Side-chain changes in a minibinder against the endoribonuclease YoeB

The site on YoeB, an endoribonuclease from Lactobacillaceae, posed a mixed chemical problem. It offered a strand with backbone groups available for hydrogen bonding, beside a helical surface where aromatic and aliphatic side chains lay among charges of both signs. All structures and binding outcomes described here were computed by a model, and none was measured.

Target sequence: MNKEFTINGWKDYIWYEENSKKDLKRVNKLIKSISRTPYEGLGKPEPLHGDFSGYWSRRVNEKDRIVYKAINNKIIILACRTHYE

Starting binder, 94 residues: DEEKVSINVGDVSLVITFTKDLEIIVRLTTPDDTITIHQKAKSPESQEKIRSRVIKRYDELEEALRKIREKYGDDDDDAEEELLPSLQRILRED

This is the structural model for those sequences.
């Protein structure tokens, strides 16, 4: 499945590379899971609502989530470090 | 008006496009899938530094693609994971 990192998605990915190799490994596993089964699998997949209708999330750690959208044969990674407070 | 640097090793290709709108678009293509990365440079000077670094490290990128191609048919995720950190170092603006 094709993968596309938006500007923000790539910025978040680089942040993990520079700041937490452990979390980067988790992000990579989550992206692999998303690519195989966009709506089920690792990281407690949940649909988002409202302005983010059509997007889904996976948990990276206690505070951070990957936000993504699956369209046809492509995964668009909008963020890897979104906080919910 | 776009400038591109293309690196090809067999059926694995990496194309890095530098646009006038300060975008840097990286596209890795394998027989199975494509990874696309969008980055926005902070300034025209930063974008040119990145372009120069891509050219200077062309052989390193080519070797990384060669490793991806050698691992093709095994676990594609591992090969792609090795390329992304190399791209981060080359695309870094600080």
């Amino acid at each position: 499945m094709n993968k596309e990192f938006t500007i923000n998605g790539w910025k978040d990915y680089i942040w993990y590379e520079e700041n937490s190799k452990k979390d980067l490994k988790r992000v990579n596993k989550l992206i692999k899971s998303i690519s195989r089964t966009p709506y089920e699998g690792l990281g407690k997949p949940e649909p988002l609502h409202g302005d983010f209708s059509g997007y889904w999330s996976r948990r990276v750690n206690e505070k951070d989530r990957i936000v993504y959208k699956a369209i046809n044969n492509k995964i668009i990674i909008l963020a890897c470090r979104t906080h919910y407070e | 008006d776009e400038e591109k640097v293309s690196i090809n090793v067999g059926d694995v290709s990496l194309v890095i496009t530098f646009t006038k709108d300060l975008e840097i678009i990286v596209r890795l293509t394998t027989p199975d899938d494509t990874i696309t990365i969008h980055q926005k440079a902070k300034s025209p000077e930063s974008q040119e530094k990145i372009r120069s670094r891509v050219i200077k490290r062309y052989d390193e990128l080519e070797e990384a693609l060669r490793k991806i191609r050698e691992k093709y048919g095994d676990d594609d995720d591992d090969a792609e994971e090795e390329l992304l950190p190399s791209l981060q170092r080359i695309l870094r603006e600080d």

The binder's fourth strand paired with the target's backbone at Lys3 and Phe5, while its second helix lay against the target's Trp10, Tyr13 and Ile14. Each mutant was built on the current lead, initially this design, and compared with it.

The mutant D33G/E80D/L83Q was a better predicted binder and became the current lead. The binder's Asp33 and Glu80 both gave up salt bridges to target Lys3, and position 83 made no lasting contact before or after. The binder gained hydrogen bonds from Asp32 to the backbone of target Met1 and from Gln88 to target Trp10, which may have outweighed those losses.

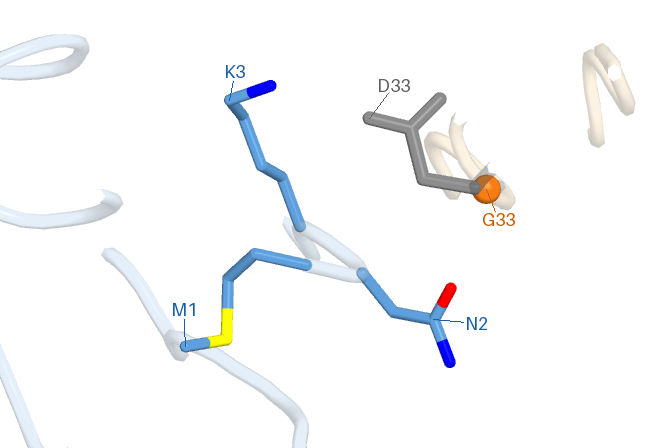
D33G near target Met1, Asn2 and Lys3, with the old side chain gray, the new one orange and target residues blue. Throughout, dashed lines are the polar contacts of just the one model drawn; the text goes by what most predictions agree on, which may be fewer bonds.

With I37V/H38Y, predicted affinity was lower, and neither change was kept. In the binder's strand, valine still touched target Phe5 and Trp10. Tyrosine kept the backbone pairing but lacked histidine's hydrogen bond to target Glu4 and its contacts with Thr6 and Ile7. A salt bridge from binder Asp78 to target Lys32 also disappeared.

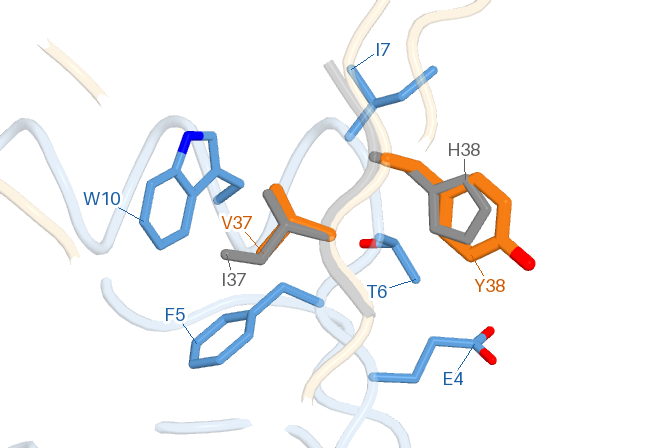
H38Y and I37V beside target Glu4, Phe5, Thr6, Ile7 and Trp10.

T34A/T36M was expected to reduce affinity and was dropped. Both strand positions kept their backbone hydrogen bonds, and methionine touched target Glu4 as threonine had, so the contacts did not explain the result. Threonine's preference for strand conformations may have mattered.

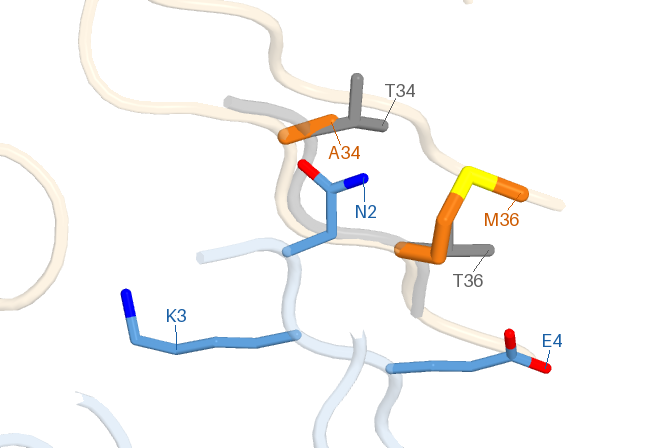
T36M and T34A opposite target Asn2, Lys3 and Glu4.

I35L/Q88M left predicted affinity about the same, and the current lead stood. Leucine reproduced isoleucine's contacts with target Lys3 and Phe5. In the binder's helix, methionine stayed against target Trp10 without glutamine's hydrogen bond, suggesting that this bond was dispensable.

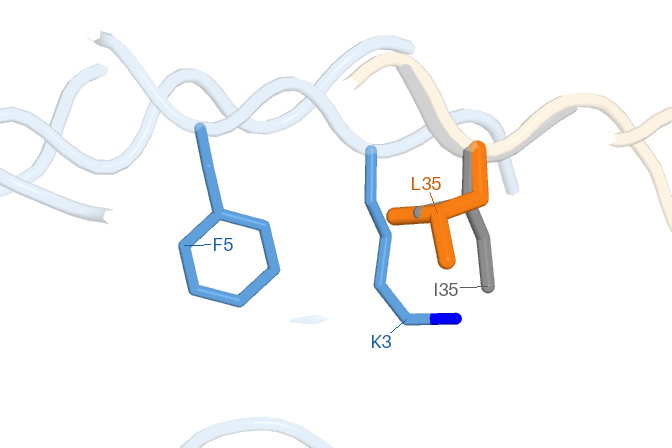
I35L beside target Lys3 and Phe5.

Under H38K/Q39F, the modelled interaction got much weaker, and the mutant was discarded. Lysine formed a salt bridge with target Glu4 but lost histidine's contacts with Thr6 and Ile7. Phenylalanine, which has no side-chain hydrogen-bonding group, lost glutamine's bond and packing with target Trp10. The new charge pair apparently could not compensate.

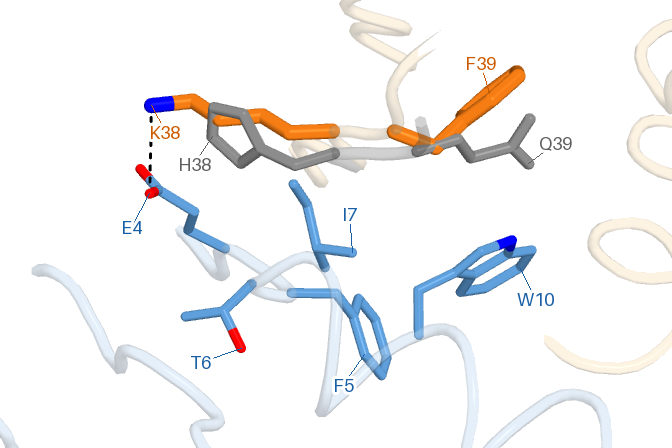
H38K and Q39F near target Glu4, Phe5, Ile7 and Trp10.

I37V/Q88A was predicted to boost binding, and both changes entered the current lead. Valine preserved the strand's contacts, while alanine traded a hydrogen bond to target Trp10 and contact with Ile14 for contacts with Tyr13 and Glu17. Binder Leu84 now reached target Phe5 and Tyr13, and binder Pro85 reached target Leu24. The small side chain may have let the helix settle closer.

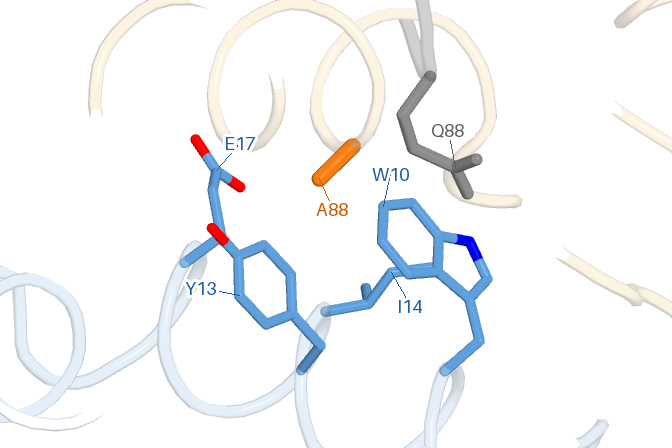
Q88A among target Trp10, Tyr13, Ile14 and Glu17.

The mutant I35Q/D80Q was a far poorer predicted binder and was set aside. Glutamine at binder position 35 lost isoleucine's packing against target Phe5 and only grazed Lys3, while position 80 remained peripheral. A polar amide beside the phenyl ring was the likelier cause.

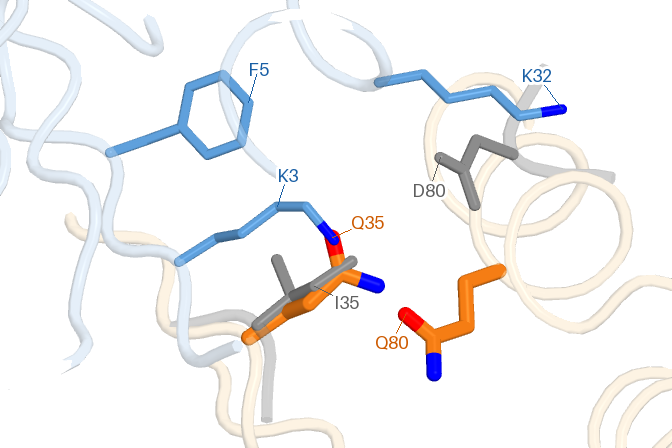
I35Q and D80Q near target Lys3, Phe5 and Lys32.

Predicted affinity was much lower for D74W/R92Y, which was not retained. Binder position 74 made no lasting target contact with either side chain. Arg92, just beyond the binder's helix, had formed a salt bridge with target Glu17 and touched Ile14 and Glu18. Neutral tyrosine kept only the Ile14 contact, suggesting that this acidic patch favored a positive charge.

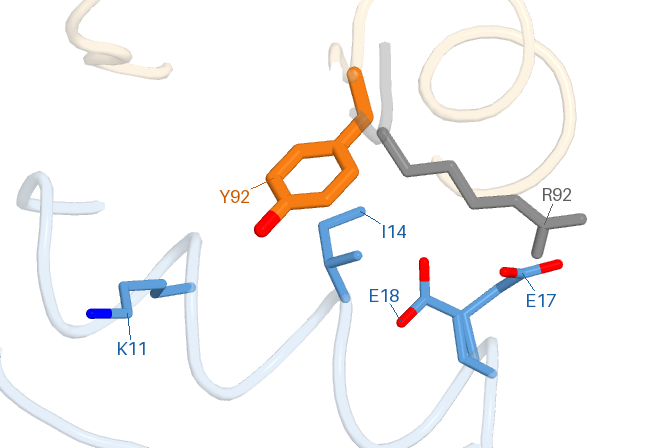
R92Y near target Ile14, Glu17 and Glu18.

D32Y/H38Y was expected to enhance affinity and became the current lead. The binder's loop kept its backbone bond to target Met1, and Tyr38 again lacked histidine's hydrogen bond to target Glu4. Elsewhere, binder Asp76 and Glu81 gained salt bridges to target Lys32 and Lys3, respectively, and binder Leu84 reached target Trp10. H38Y had fared worse in an earlier mutant, so its effect may have depended on context, or D32Y may have offset it.

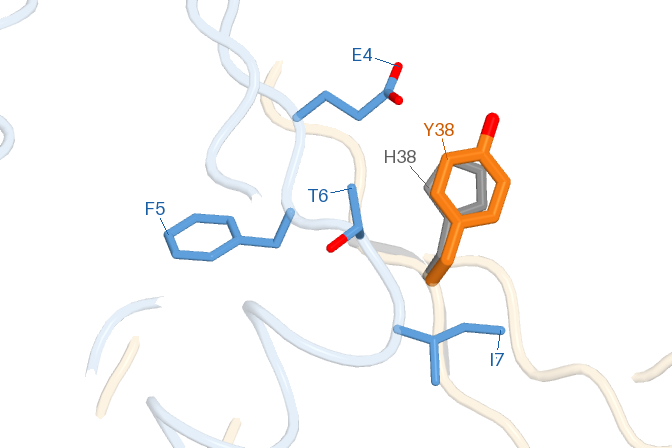
H38Y beside target Glu4, Phe5, Thr6 and Ile7.

K40Y/R92E was predicted to diminish binding sharply and was rejected. Tyrosine touched target Ile7 as lysine had. Glutamate at binder position 92 replaced a salt bridge with a negative charge close to target Glu17 and Glu18, making repulsion a likely explanation.

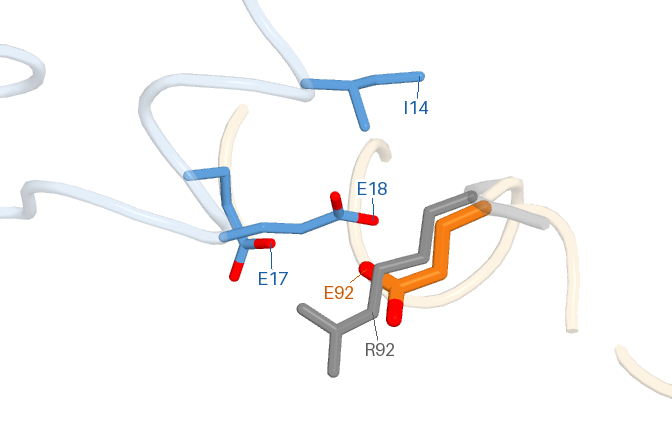
R92E near target Ile14, Glu17 and Glu18.

The modelled interaction got weaker with Y38S/D77G, leaving the current lead in place. Serine kept the backbone bond to target Phe5 but no longer lay against Glu4. Glycine in the binder's loop removed a salt bridge to target Arg36. Either loss could have contributed.

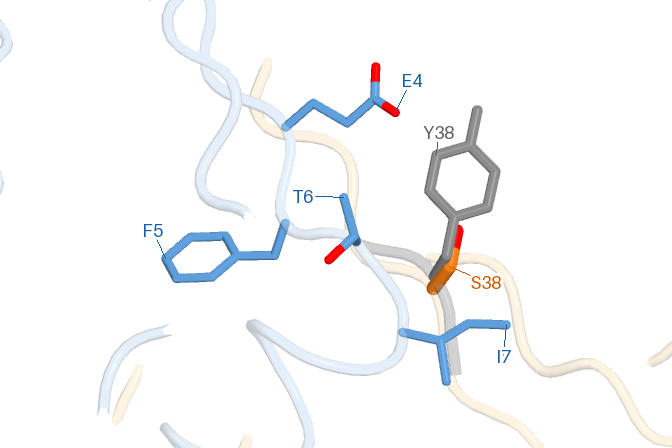
Y38S opposite target Glu4, Phe5, Thr6 and Ile7.

E82F/L84F gave a much poorer predicted binder and went no further. Binder Leu84 had nestled among target Phe5, Trp10 and Tyr13, whereas phenylalanine only brushed Tyr13, perhaps because the rigid ring did not fit. Binder position 82, previously without lasting contact, gained a backbone hydrogen bond to target Asn28.

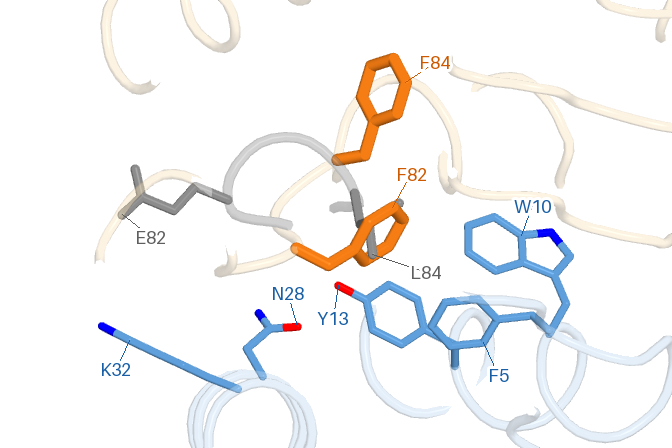
L84F and E82F near target Phe5, Trp10, Tyr13 and Asn28.

For D80A/L84A, predicted affinity was far lower, and the pair was abandoned. Binder Asp80 had only skimmed target Lys3, but alanine at position 84 lost target Phe5 and Trp10, retaining just Tyr13. Taken with the phenylalanine result, this suggested that the aromatic cluster suited a medium-sized aliphatic group.

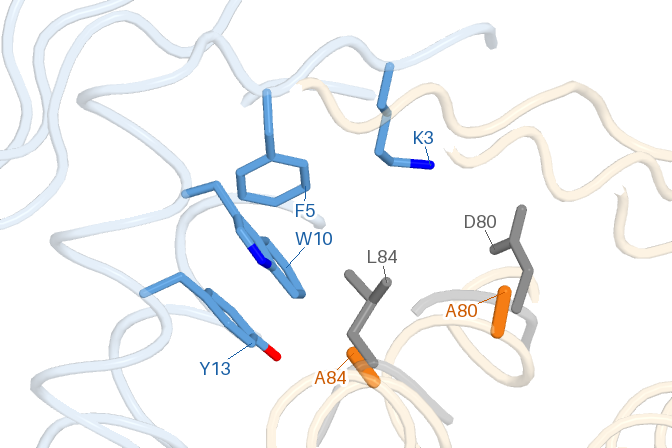
L84A and D80A near target Lys3, Phe5, Trp10 and Tyr13.

Y38F/P85Y was expected to reduce affinity and was not adopted. The new rings kept the earlier contacts with target Glu4 and Leu24, respectively. The salt bridge to target Lys3 shifted from binder Glu81 to Asp80, but the contacts offered no clear explanation.

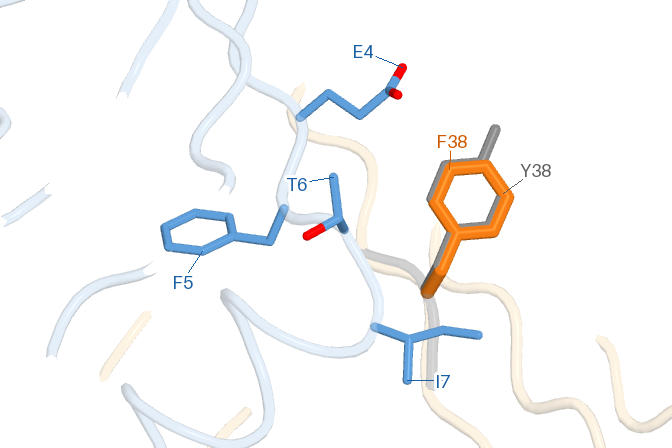
Y38F beside target Glu4, Phe5, Thr6 and Ile7.

With E81L/A88W, the modelled interaction got far weaker, and both changes were discarded. Leucine exchanged the salt bridge to target Lys3 for contacts with Asn28 and Ile31 and a backbone hydrogen bond to Tyr13. Tryptophan touched target Trp10 and Ile14 but lost alanine's contacts with Tyr13 and Glu17. Binder Leu84 also lost target Phe5, as if the bulky indole had displaced the helix.

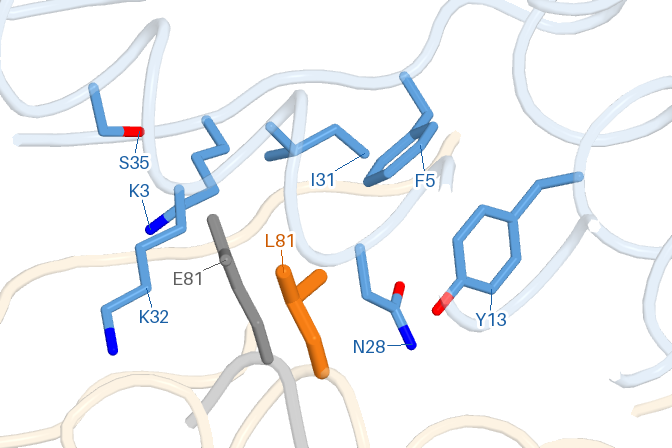
E81L near target Lys3, Tyr13, Asn28 and Ile31.

Y38H/A88R was predicted to diminish binding greatly, so the current lead remained. Histidine recovered its hydrogen bond to target Glu4, and arginine formed a salt bridge with target Glu17. However, binder Leu84 lost target Phe5 and Tyr13, again suggesting that a large residue at position 88 disturbed neighboring packing.

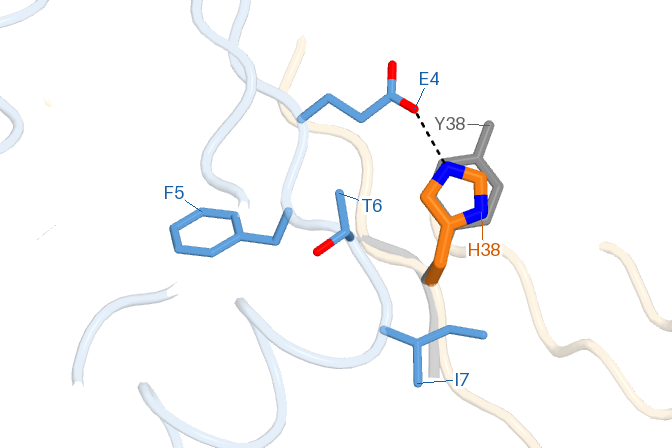
Y38H opposite target Glu4, Phe5, Thr6 and Ile7.

The mutant T34A/L91Q had much lower predicted affinity and was dropped. Alanine preserved the strand's backbone bonds, but glutamine largely lost the contact that binder Leu91 had made with target Trp10. The hydrogen bond from binder Gln39 to that tryptophan vanished too. Poorer burial of the indole was a plausible cause, although T34A may have contributed.

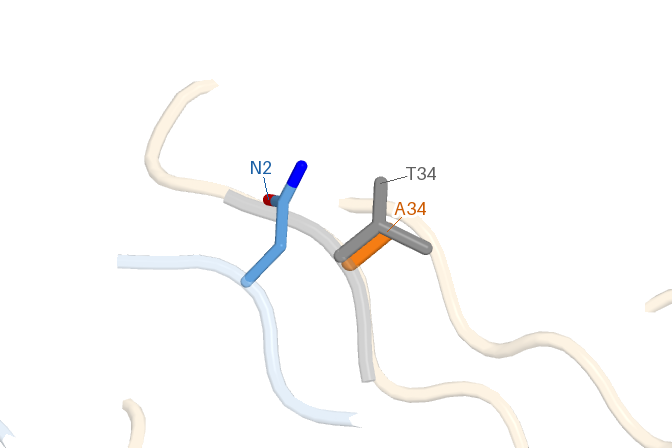
T34A beside target Asn2.

V37I/E81M was a better predicted binder and became the current lead. Isoleucine returned to binder position 37 with the same contacts to target Phe5 and Trp10. Methionine gave up the salt bridge to target Lys3 but still touched that residue and also reached Asn28, Ile31 and Lys32. Its flexible, nonpolar chain probably suited this partly hydrophobic surface, though its effect was not isolated.

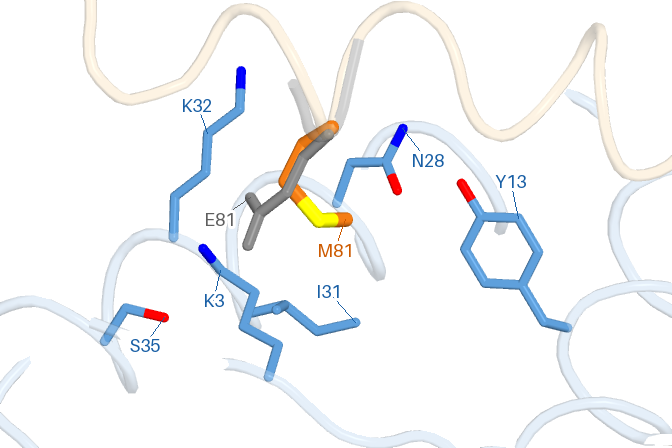
E81M among target Lys3, Asn28, Ile31 and Lys32.

This mutant was the best design overall and a far better predicted binder than the start, with a confidently modelled interface. It carried D32Y, D33G, H38Y, E80D, E81M, L83Q and Q88A.

Final binder: DEEKVSINVGDVSLVITFTKDLEIIVRLTTPYGTITIYQKAKSPESQEKIRSRVIKRYDELEEALRKIREKYGDDDDDADMEQLPSLARILRED

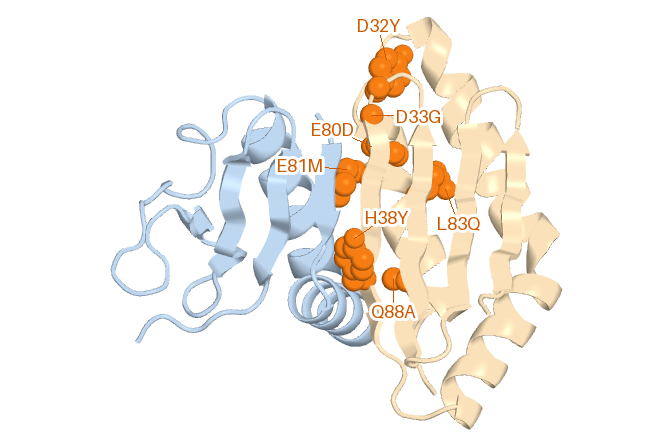
The final complex, with the target pale blue, the binder pale orange and side chains that differ from the start as orange spheres.

Because changes were always combined, preferences at single positions remained inferences. The predictions favored a binder strand paired with the target's backbone from Met1 to Phe5, with nonpolar residues at binder positions 35 (isoleucine or leucine) and 37 (isoleucine or valine) covering target Phe5. Around target Trp10, they favored the binder's hydrogen-bonding Gln39, aliphatic Leu84 and Leu91, and small Ala88. At the margins, they favored binder Met81 against target Ile31, positive Arg92 beside target Glu17 and Glu18, and acidic Asp77 near target Arg36.

The predictions disfavored polar residues at binder positions 35 and 91, phenylalanine at 39, alanine or phenylalanine at 84, tryptophan or arginine at 88, and loss or reversal of the charge at 92. An added salt bridge did not appear to repay lost packing against the target's aromatic cluster.